Substitutions in a nanobody against FlgN

The target is the flagellar protein FlgN from Carboxydothermus.

Target sequence: MEEGIKELFRKEVRLLAELLVIIDEQIQNILEQKIDDFSKNLQKMAGIATEVAEVEKERYAATYGRDFSDEDAEVITALKEHARKVQEKNETLTLLLRQELSFNQFLQKNLLPEGNNSILDRQV

Starting nanobody, numbered sequentially along the chain: QVQLVESGGGLVQVGGSLRLSCVVSGSTFSYAEIGWYRQAPGKRREMVADIIADDFTEYAGSVKGRFTISRDNAKKTSYLQMNNVKPEDTGVYYCRLVLRGDYWGQGTQVTVSS

Computed backbone of the complex, before any changes:
């Protein structure tokens, strides 16, 4: 593998590692109900995801039709493992967001958040 | 706050072995790139070994085959195993963590005596 192409793989792995960290932070922010922190991280998460997509496009273009040797296996394996971890954690984040949305819709529909003039009356 | 603490430095005879440790606190360790660098007196700090993922490693040519970098994610610790040390391995060894920033330890002195 040419050194320039290998550097694209390394760059993608580093960006995926950054994405893994911010997804973990977002999962923790949801679990701890730190909505302000979650909101602050949304733009950063989107920015990193965009950089990953750009490097991925560049890597696909640079590697089209190429075969890779055993010497290249370590960086390719690292890339695949990081990508798999991102997918797994993004699925977890998605499930947690759906759970919070469903709970908030229940509260909103029933007007329970204060307990004064809310779902306890059921007729409103 | 991210903190890196190196340990395990000292005096070692030519041809001997030494194991350095870098303990990381205050940050996610498992996804981070960890590097070991060294600086001899009057010289620039140079890369010695790097571990980008759990088992993707790179070494400076001068240490390849003699040094091994590793990590223990549960202990948030990186190790540098130094074997068959040479006088030119003398210097201050620094741990570097690369994630969403650059973080450095204070360094540990390694002195190779003949």
């Amino acid at each position: 593998m040419e050194e320039g192409i290998k550097e694209l793989f390394r760059k993608e792995v580093r960006l995926l590692a950054e994405l893994l960290v911010i997804i973990d932070e977002q999962i923790q922010n949801i679990l701890e109900q730190k909505i302000d922190d979650f909101s602050k991280n949304l733009q950063k998460m989107a920015g990193i995801a965009t950089e990953v997509a750009e490097v991925e496009k560049e890597r696909y273009a640079a590697t089209y039709g190429r075969d890779f040797s055993d010497e290249d296996a370590e960086v390719i394996t690292a890339l695949k493992e990081h990508a798999r971890k991102v997918q797994e954690k993004n699925e977890t984040l998605t499930l947690l967001l759906r759970q919070e949305l469903s709970f908030n819709q229940f509260l909103q529909k029933n007007l329970l958040p204060e307990g004064n003039n809310s779902i306890l009356d059921r007729q409103v | 706050q991210v903190q890196l603490v190196e340990s395990g430095g000292g005096l070692v005879q030519v041809g001997g072995s030494l194991r350095l440790s870098c303990v990381v606190s205050g940050s996610t360790f498992s996804y981070a790139e960890i590097g070991w660098y060294r600086q001899a007196p009057g010289k620039r700090r140079e890369m010695v070994a790097d571990i980008i993922a759990d088992d993707f490693t790179e070494y400076a040519g001068s240490v390849k085959g003699r040094f091994t970098i590793s990590r223990d994610n549960a202990k948030k610790t990186s190790y540098l195993q130094m074997n068959n040390v040479k006088p030119e391995d003398t210097g201050v060894y620094y741990c570097r963590l690369v994630l969403r920033g650059d973080y450095w330890g204070q360094g540990t002195q390694v002195t190779v005596s003949s």

All structures and binding effects described here are computed predictions, and none has been measured.

Step 1. Compared with the starting design, does E58->D in CDR2 improve predicted binding?

Result: No, predicted binding is on a par. The binder's E58 forms a salt bridge with target R10. The shorter aspartate keeps it and adds one to target K6, while binder D50 also pairs with R10. However, D58 sits near the target's negatively charged E3, which may offset the gains. The starting sequence remains the working design.

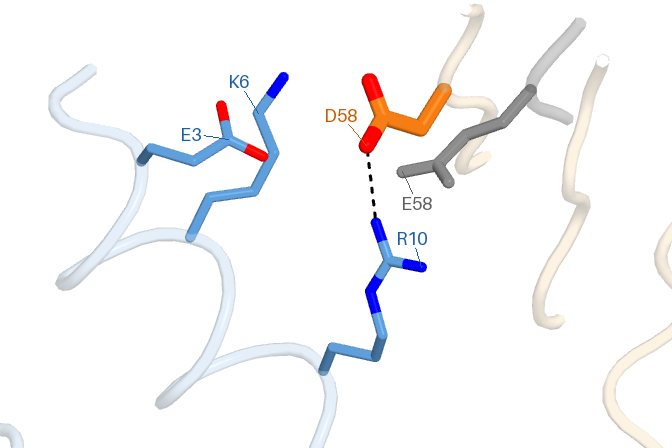
E58->D beside target E3, K6 and R10, with the old side chain in gray, the new one in orange and target residues in blue. Only one of the repeated predictions is pictured each time, with dashes for its possible hydrogen bonds; the text follows the consensus of the predictions, so the two can differ.

Step 2. Does D55->K in CDR2 make the modelled binder stickier?

Result: No, it is predicted to be about equally sticky. Both aspartate and lysine only graze target E74, probably too lightly for the charge reversal to matter. D55 stays.

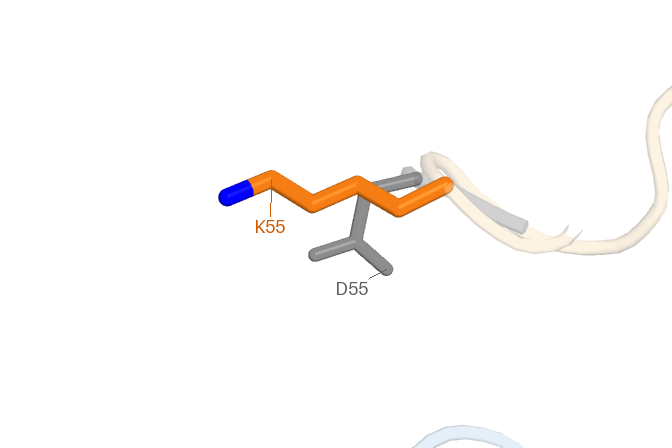
D55->K, with no target residue near enough to be drawn.

Step 3. For predicted binding, is Y31->L in CDR1 an improvement or a regression?

Result: A large predicted regression. The binder's Y31 rests against target A17, L20 and V21 and hydrogen bonds to D24 and K89. With leucine, the model finds no reliable way to place the nanobody. Leucine is hydrophobic but has neither the flat ring nor the hydroxyl, and this step cannot tell which loss matters. Y31 stays.

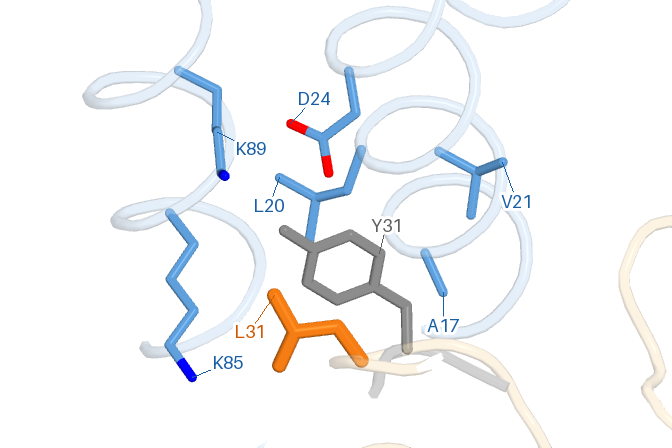
Y31->L with target A17, L20, V21, D24, K85 and K89.

Step 4. What is the computed verdict on E33->Y in CDR1: tighter, looser or the same?

Result: Much looser in the prediction. The binder's E33 makes a salt bridge with target R14. Tyrosine removes the negative charge and adds bulk, and either change could explain why no dependable binding pose emerges. E33 is kept.

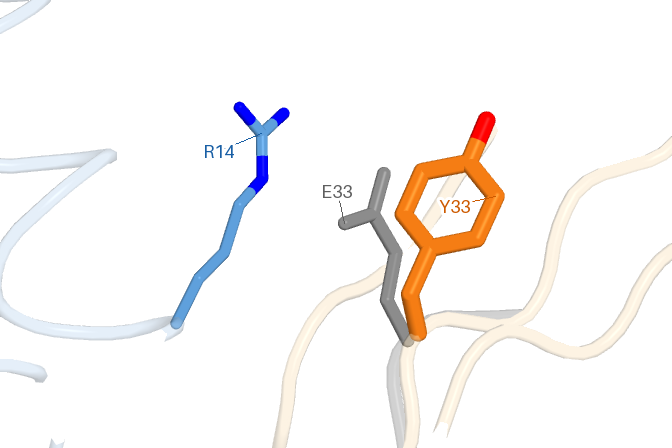
E33->Y laid onto the earlier design's pose, beside target R14.

Step 5. Would Y31->L/E33->D, both in CDR1, be expected to disrupt binding?

Result: Yes, predicted binding is badly disrupted, and the pose is again uncertain. Aspartate keeps the charge that pairs with target R14, though with less reach. Since Y31->L already does this much harm alone, the pair says little about aspartate at binder position 33. Neither substitution is kept.

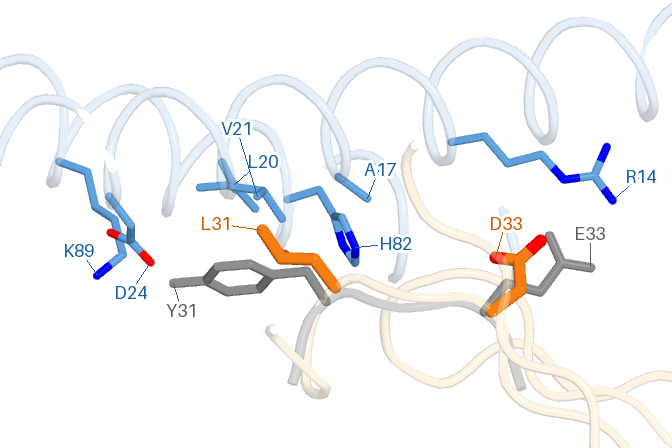
Y31->L/E33->D laid onto the earlier design's pose, with target R14, A17, L20, V21, D24 and K89.

Step 6. Against the working design, does F56->S in CDR2 improve predicted binding?

Result: No, predicted binding declines sharply. The binder's F56 lies against target R10, V75 and A78, touching two helical stretches at once. Small, polar serine probably cannot cover that surface, and the model no longer settles on a trustworthy pose. F56 stays.

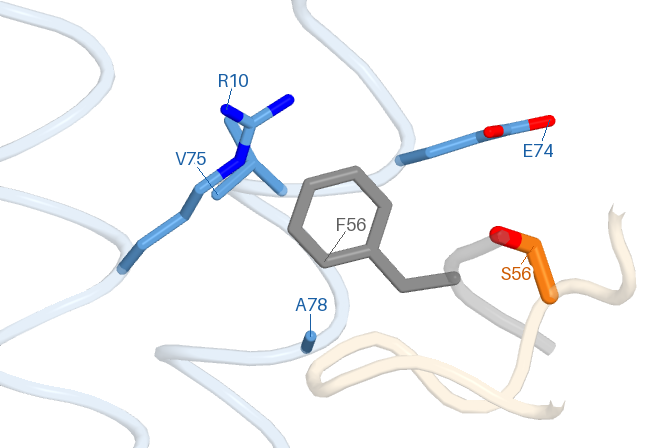
F56->S with target R10, E74, V75 and A78.

Step 7. Does I52->V/F56->Y, both in CDR2, make the modelled binder stickier?

Result: Yes, it is predicted to be stickier. The binder's I52 packs against target R10 and V13, which the smaller valine only brushes. At position 56, tyrosine keeps an aromatic ring and adds a hydroxyl, and its contacts shift from target R10, V75 and A78 to K6, E74 and V75. Binder L99 also gains contact with target E18. A ring with a polar tip may suit these charged neighbors, but neither substitution can be credited alone. Both enter the working design.

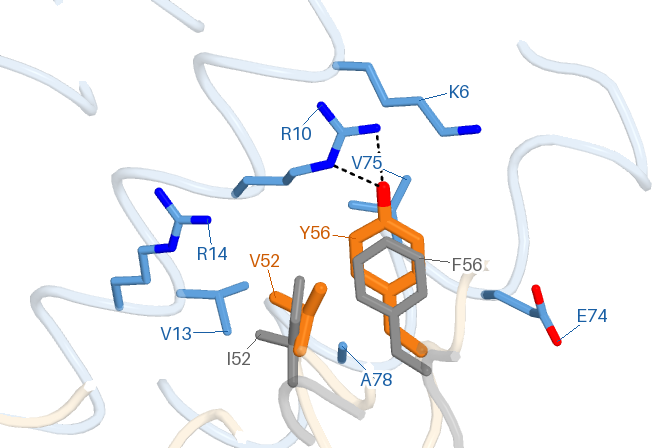
I52->V/F56->Y with target K6, R10, V13, E74, V75 and A78.

Step 8. For predicted binding, is R100->G in CDR3 an improvement or a regression?

Result: A predicted improvement. The binder's R100 lies against target E18 and forms a salt bridge with E25, but it also brings positive charge close to target K44. Glycine gives up the bridge and hardly reaches E18, and binder Y56 loses its contact with target K6. Relief from repulsion, or a more flexible loop, may outweigh these losses. G100 is carried forward.

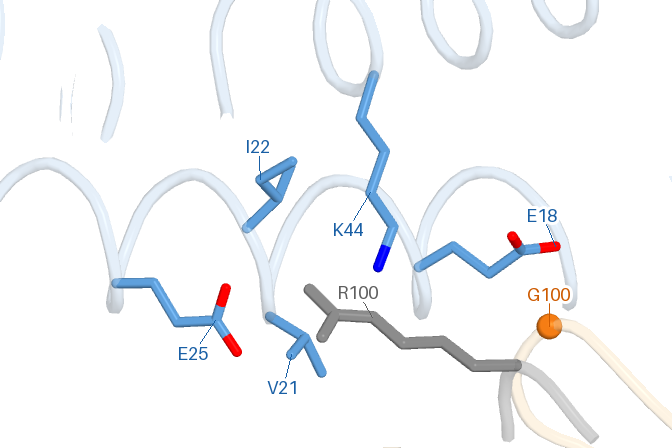
R100->G with target E18, V21, E25 and K44.

Step 9. What is the computed verdict on Y56->W in CDR2: tighter, looser or the same?

Result: Tighter in the prediction. In the current working design, Y56 hydrogen bonds to target R10 and touches E74, V75 and A78. Tryptophan spreads across target K6, F9, R10, V75 and A78, while R10 changes its salt bridge partner from binder E58 to D50. The larger ring system likely fills the space between the helices better, meeting both hydrophobic residues and the long stems of lysine and arginine. W56 joins the working design.

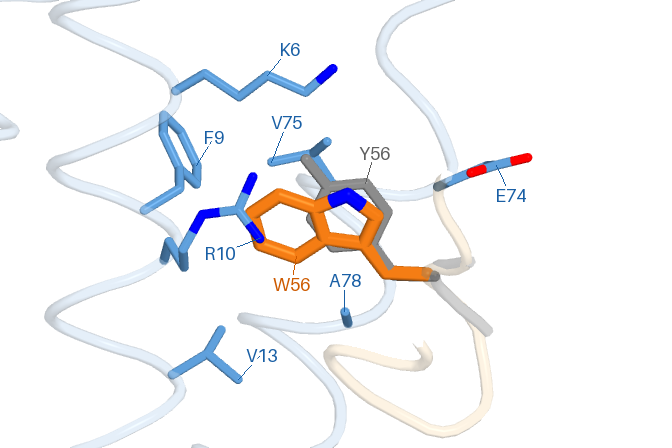
Y56->W with target K6, F9, R10, E74, V75 and A78.

Step 10. Would W56->V/V98->I, in CDR2 and CDR3, be expected to disrupt binding?

Result: Yes, predicted binding is weakened. Valine at binder position 56 touches target E74, T77 and A78, giving up K6, F9, R10 and V75. I98 lies against target R14 just as V98 does. Binder Y31 and A53 gain contacts, while V52 loses target R10. The missing ring is the likelier cause, though the two substitutions are not separated. Neither is kept.

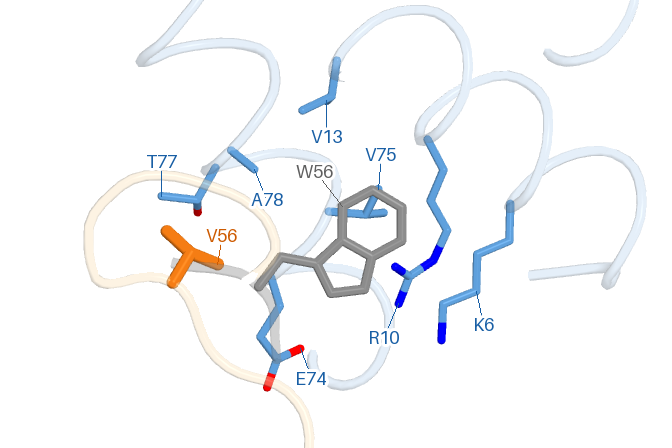
The W56->V substitution with target K6, R10, E74, V75, T77 and A78.

Step 11. Against the working design, does W56->M in CDR2 improve predicted binding?

Result: No, predicted binding falls steeply, with no convincing pose. Methionine is hydrophobic, but its slim, flexible chain is probably a poor replacement for a broad ring against target K6, F9, R10, V75 and A78. Together with the serine and valine variants, this suggests that binder position 56 needs an aromatic side chain. W56 stays.

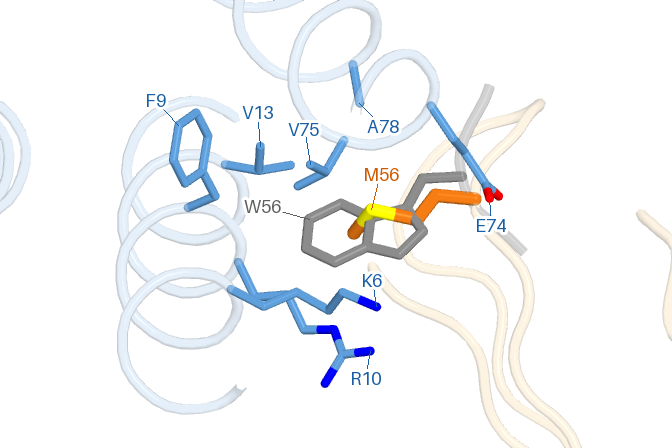
W56->M with target K6, F9, R10, V75 and A78.

Step 12. Does S30->D/Y31->F, both in CDR1, make the modelled binder stickier?

Result: No, it is predicted to be about equally sticky. Neither serine nor aspartate at binder position 30 makes lasting contact with the target. F31 keeps tyrosine's packing against target A17 and L20, drops V21, and rests against K89 instead of hydrogen bonding to it. Set beside the leucine result, this suggests that the ring matters more than the hydroxyl. The working design is unchanged.

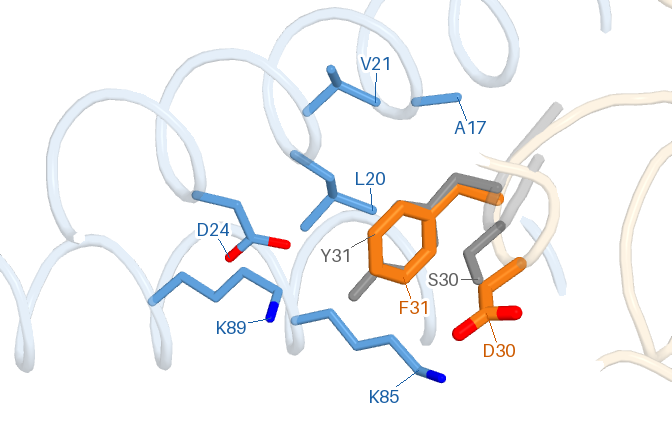
S30->D/Y31->F with target A17, L20, V21 and K89.

Step 13. For predicted binding, is A53->L in CDR2 an improvement or a regression?

Result: A predicted regression. The binder's A53 only skims target V13, A78 and H82, whereas leucine presses against A78 and E81. New contacts appear elsewhere, including a backbone hydrogen bond from binder Y31 to target H82. Yet Y31 loses target A17, and binder V52 loses target R10. The added bulk may nudge the nanobody out of a better fit. A53 stays.

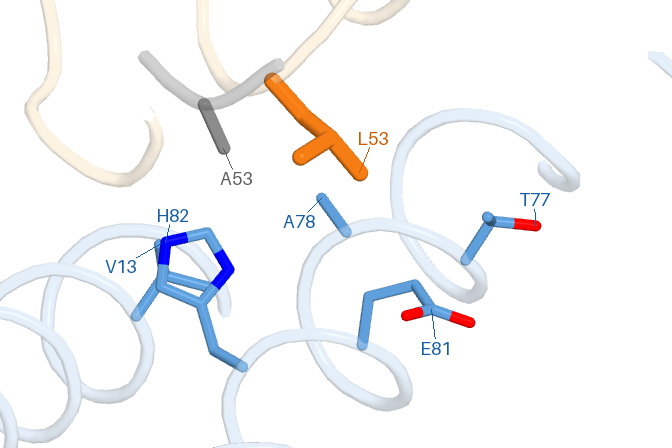
A53->L with target V13, A78, E81 and H82.

Step 14. What is the computed verdict on Y31->N/A53->N, in CDR1 and CDR2: tighter, looser or the same?

Result: Looser in the prediction. The binder's N31 still touches target L20 and hydrogen bonds with H82 and K85, but it loses A17, V21 and K89. N53 lies closer against the target than alanine does, hydrogen bonding to H82 and the backbone of A78. These polar contacts may help preserve a pose without making up for the lost ring, although each substitution's share is unknown. Neither is kept.

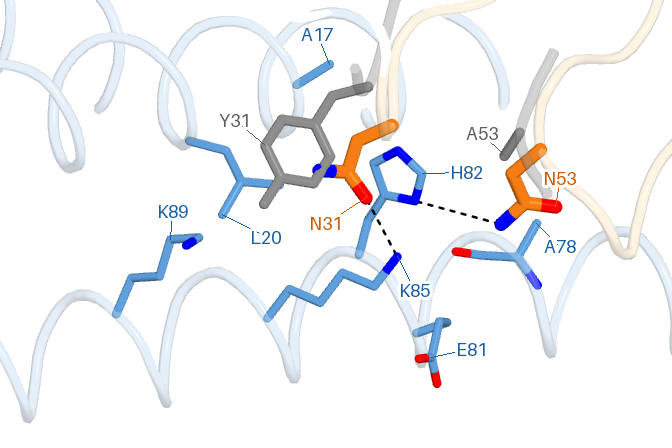
Y31->N/A53->N with target A17, L20, A78, H82, K85 and K89.

Step 15. Would Y31->T in CDR1 be expected to disrupt binding?

Result: Yes, predicted binding is severely disrupted, and the nanobody cannot be placed reliably. Threonine has a hydroxyl, but it is probably too short to cover target A17, L20 and V21 or to reach K89. This again points to the value of the ring, and Y31 stays.

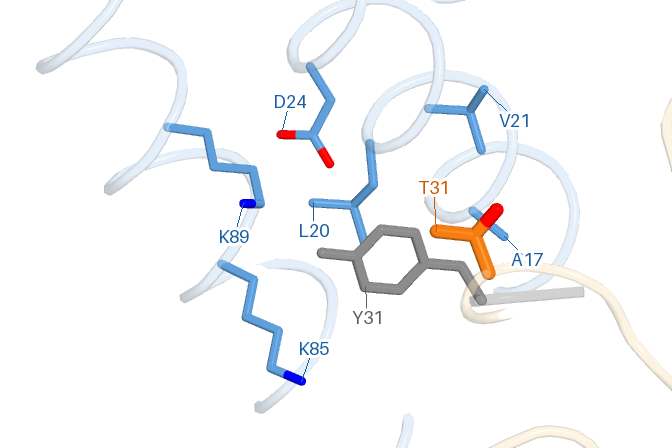
Y31->T laid onto the earlier design's pose, with target A17, L20, V21 and K89.

Step 16. Against the working design, does V52->W in CDR2 improve predicted binding?

Result: No, predicted binding declines greatly. The binder's V52 touches target R10, and tryptophan extends this to V13 and R14. However, binder D50 loses its salt bridge to R10, which pairs with binder E58 instead. Binder W56 also loses target K6, and Y31 trades target A17 for D24. A bulky ring here seems to displace its neighbors. V52 stays.

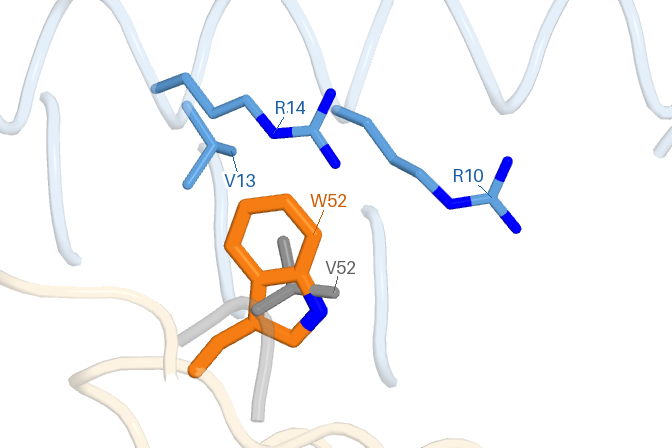
V52->W with target R10, V13 and R14.

Step 17. Does S30->G/D55->W, in CDR1 and CDR2, make the modelled binder stickier?

Result: No, it is predicted to be far less sticky. Binder position 30 still has no stable contact. Where D55 only grazes target E74 and T77, tryptophan lies against both and against E81, and binder V52 shifts from target R10 to V13. The contacts do not explain so large a drop. A hydrophobic ring among glutamates or a floppier CDR1 could contribute. Neither substitution is kept.

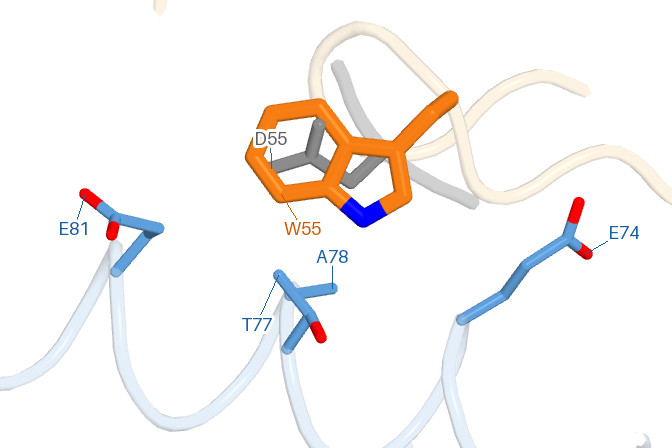
The D55->W substitution with target E74, T77, A78 and E81.

The best design overall is the working design from step 9, which carries I52->V/F56->W/R100->G. It is predicted to bind far better than the starting nanobody, with a confidently modelled interface.

Final sequence: QVQLVESGGGLVQVGGSLRLSCVVSGSTFSYAEIGWYRQAPGKRREMVADIVADDWTEYAGSVKGRFTISRDNAKKTSYLQMNNVKPEDTGVYYCRLVLGGDYWGQGTQVTVSS

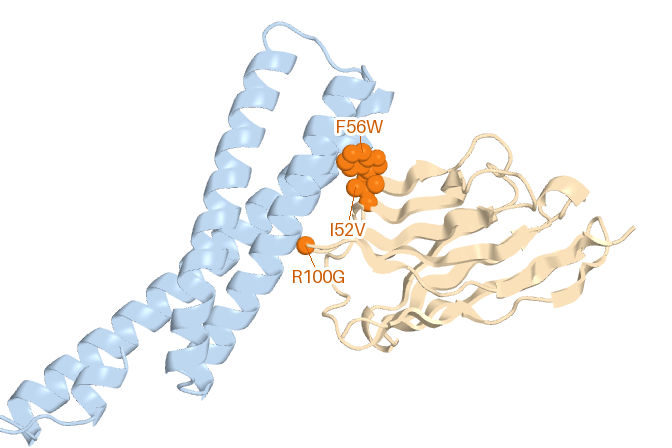
The whole final complex, with the target in pale blue, the binder in pale orange and the side chains that differ from the start as orange spheres.

The predictions favor a binder with two aromatic anchors on FlgN's helices. At binder position 56, tryptophan does best, covering target K6, F9, R10, V75 and A78. At position 31, tyrosine covers target A17, L20 and V21, and phenylalanine appears acceptable. Binder L99 adds packing against target A17, E18 and V21. Acidic side chains suit the target's basic patch: binder E33 pairs with R10 and R14, D50 with R10, and E58 with K6.

The predictions also favor modest side chains around these anchors, with valine at binder position 52, alanine at 53 and glycine rather than arginine at 100. They argue against removing either ring, replacing E33 with tyrosine, or adding bulk at 52, 53 and possibly 55, even where that bulk creates new contacts.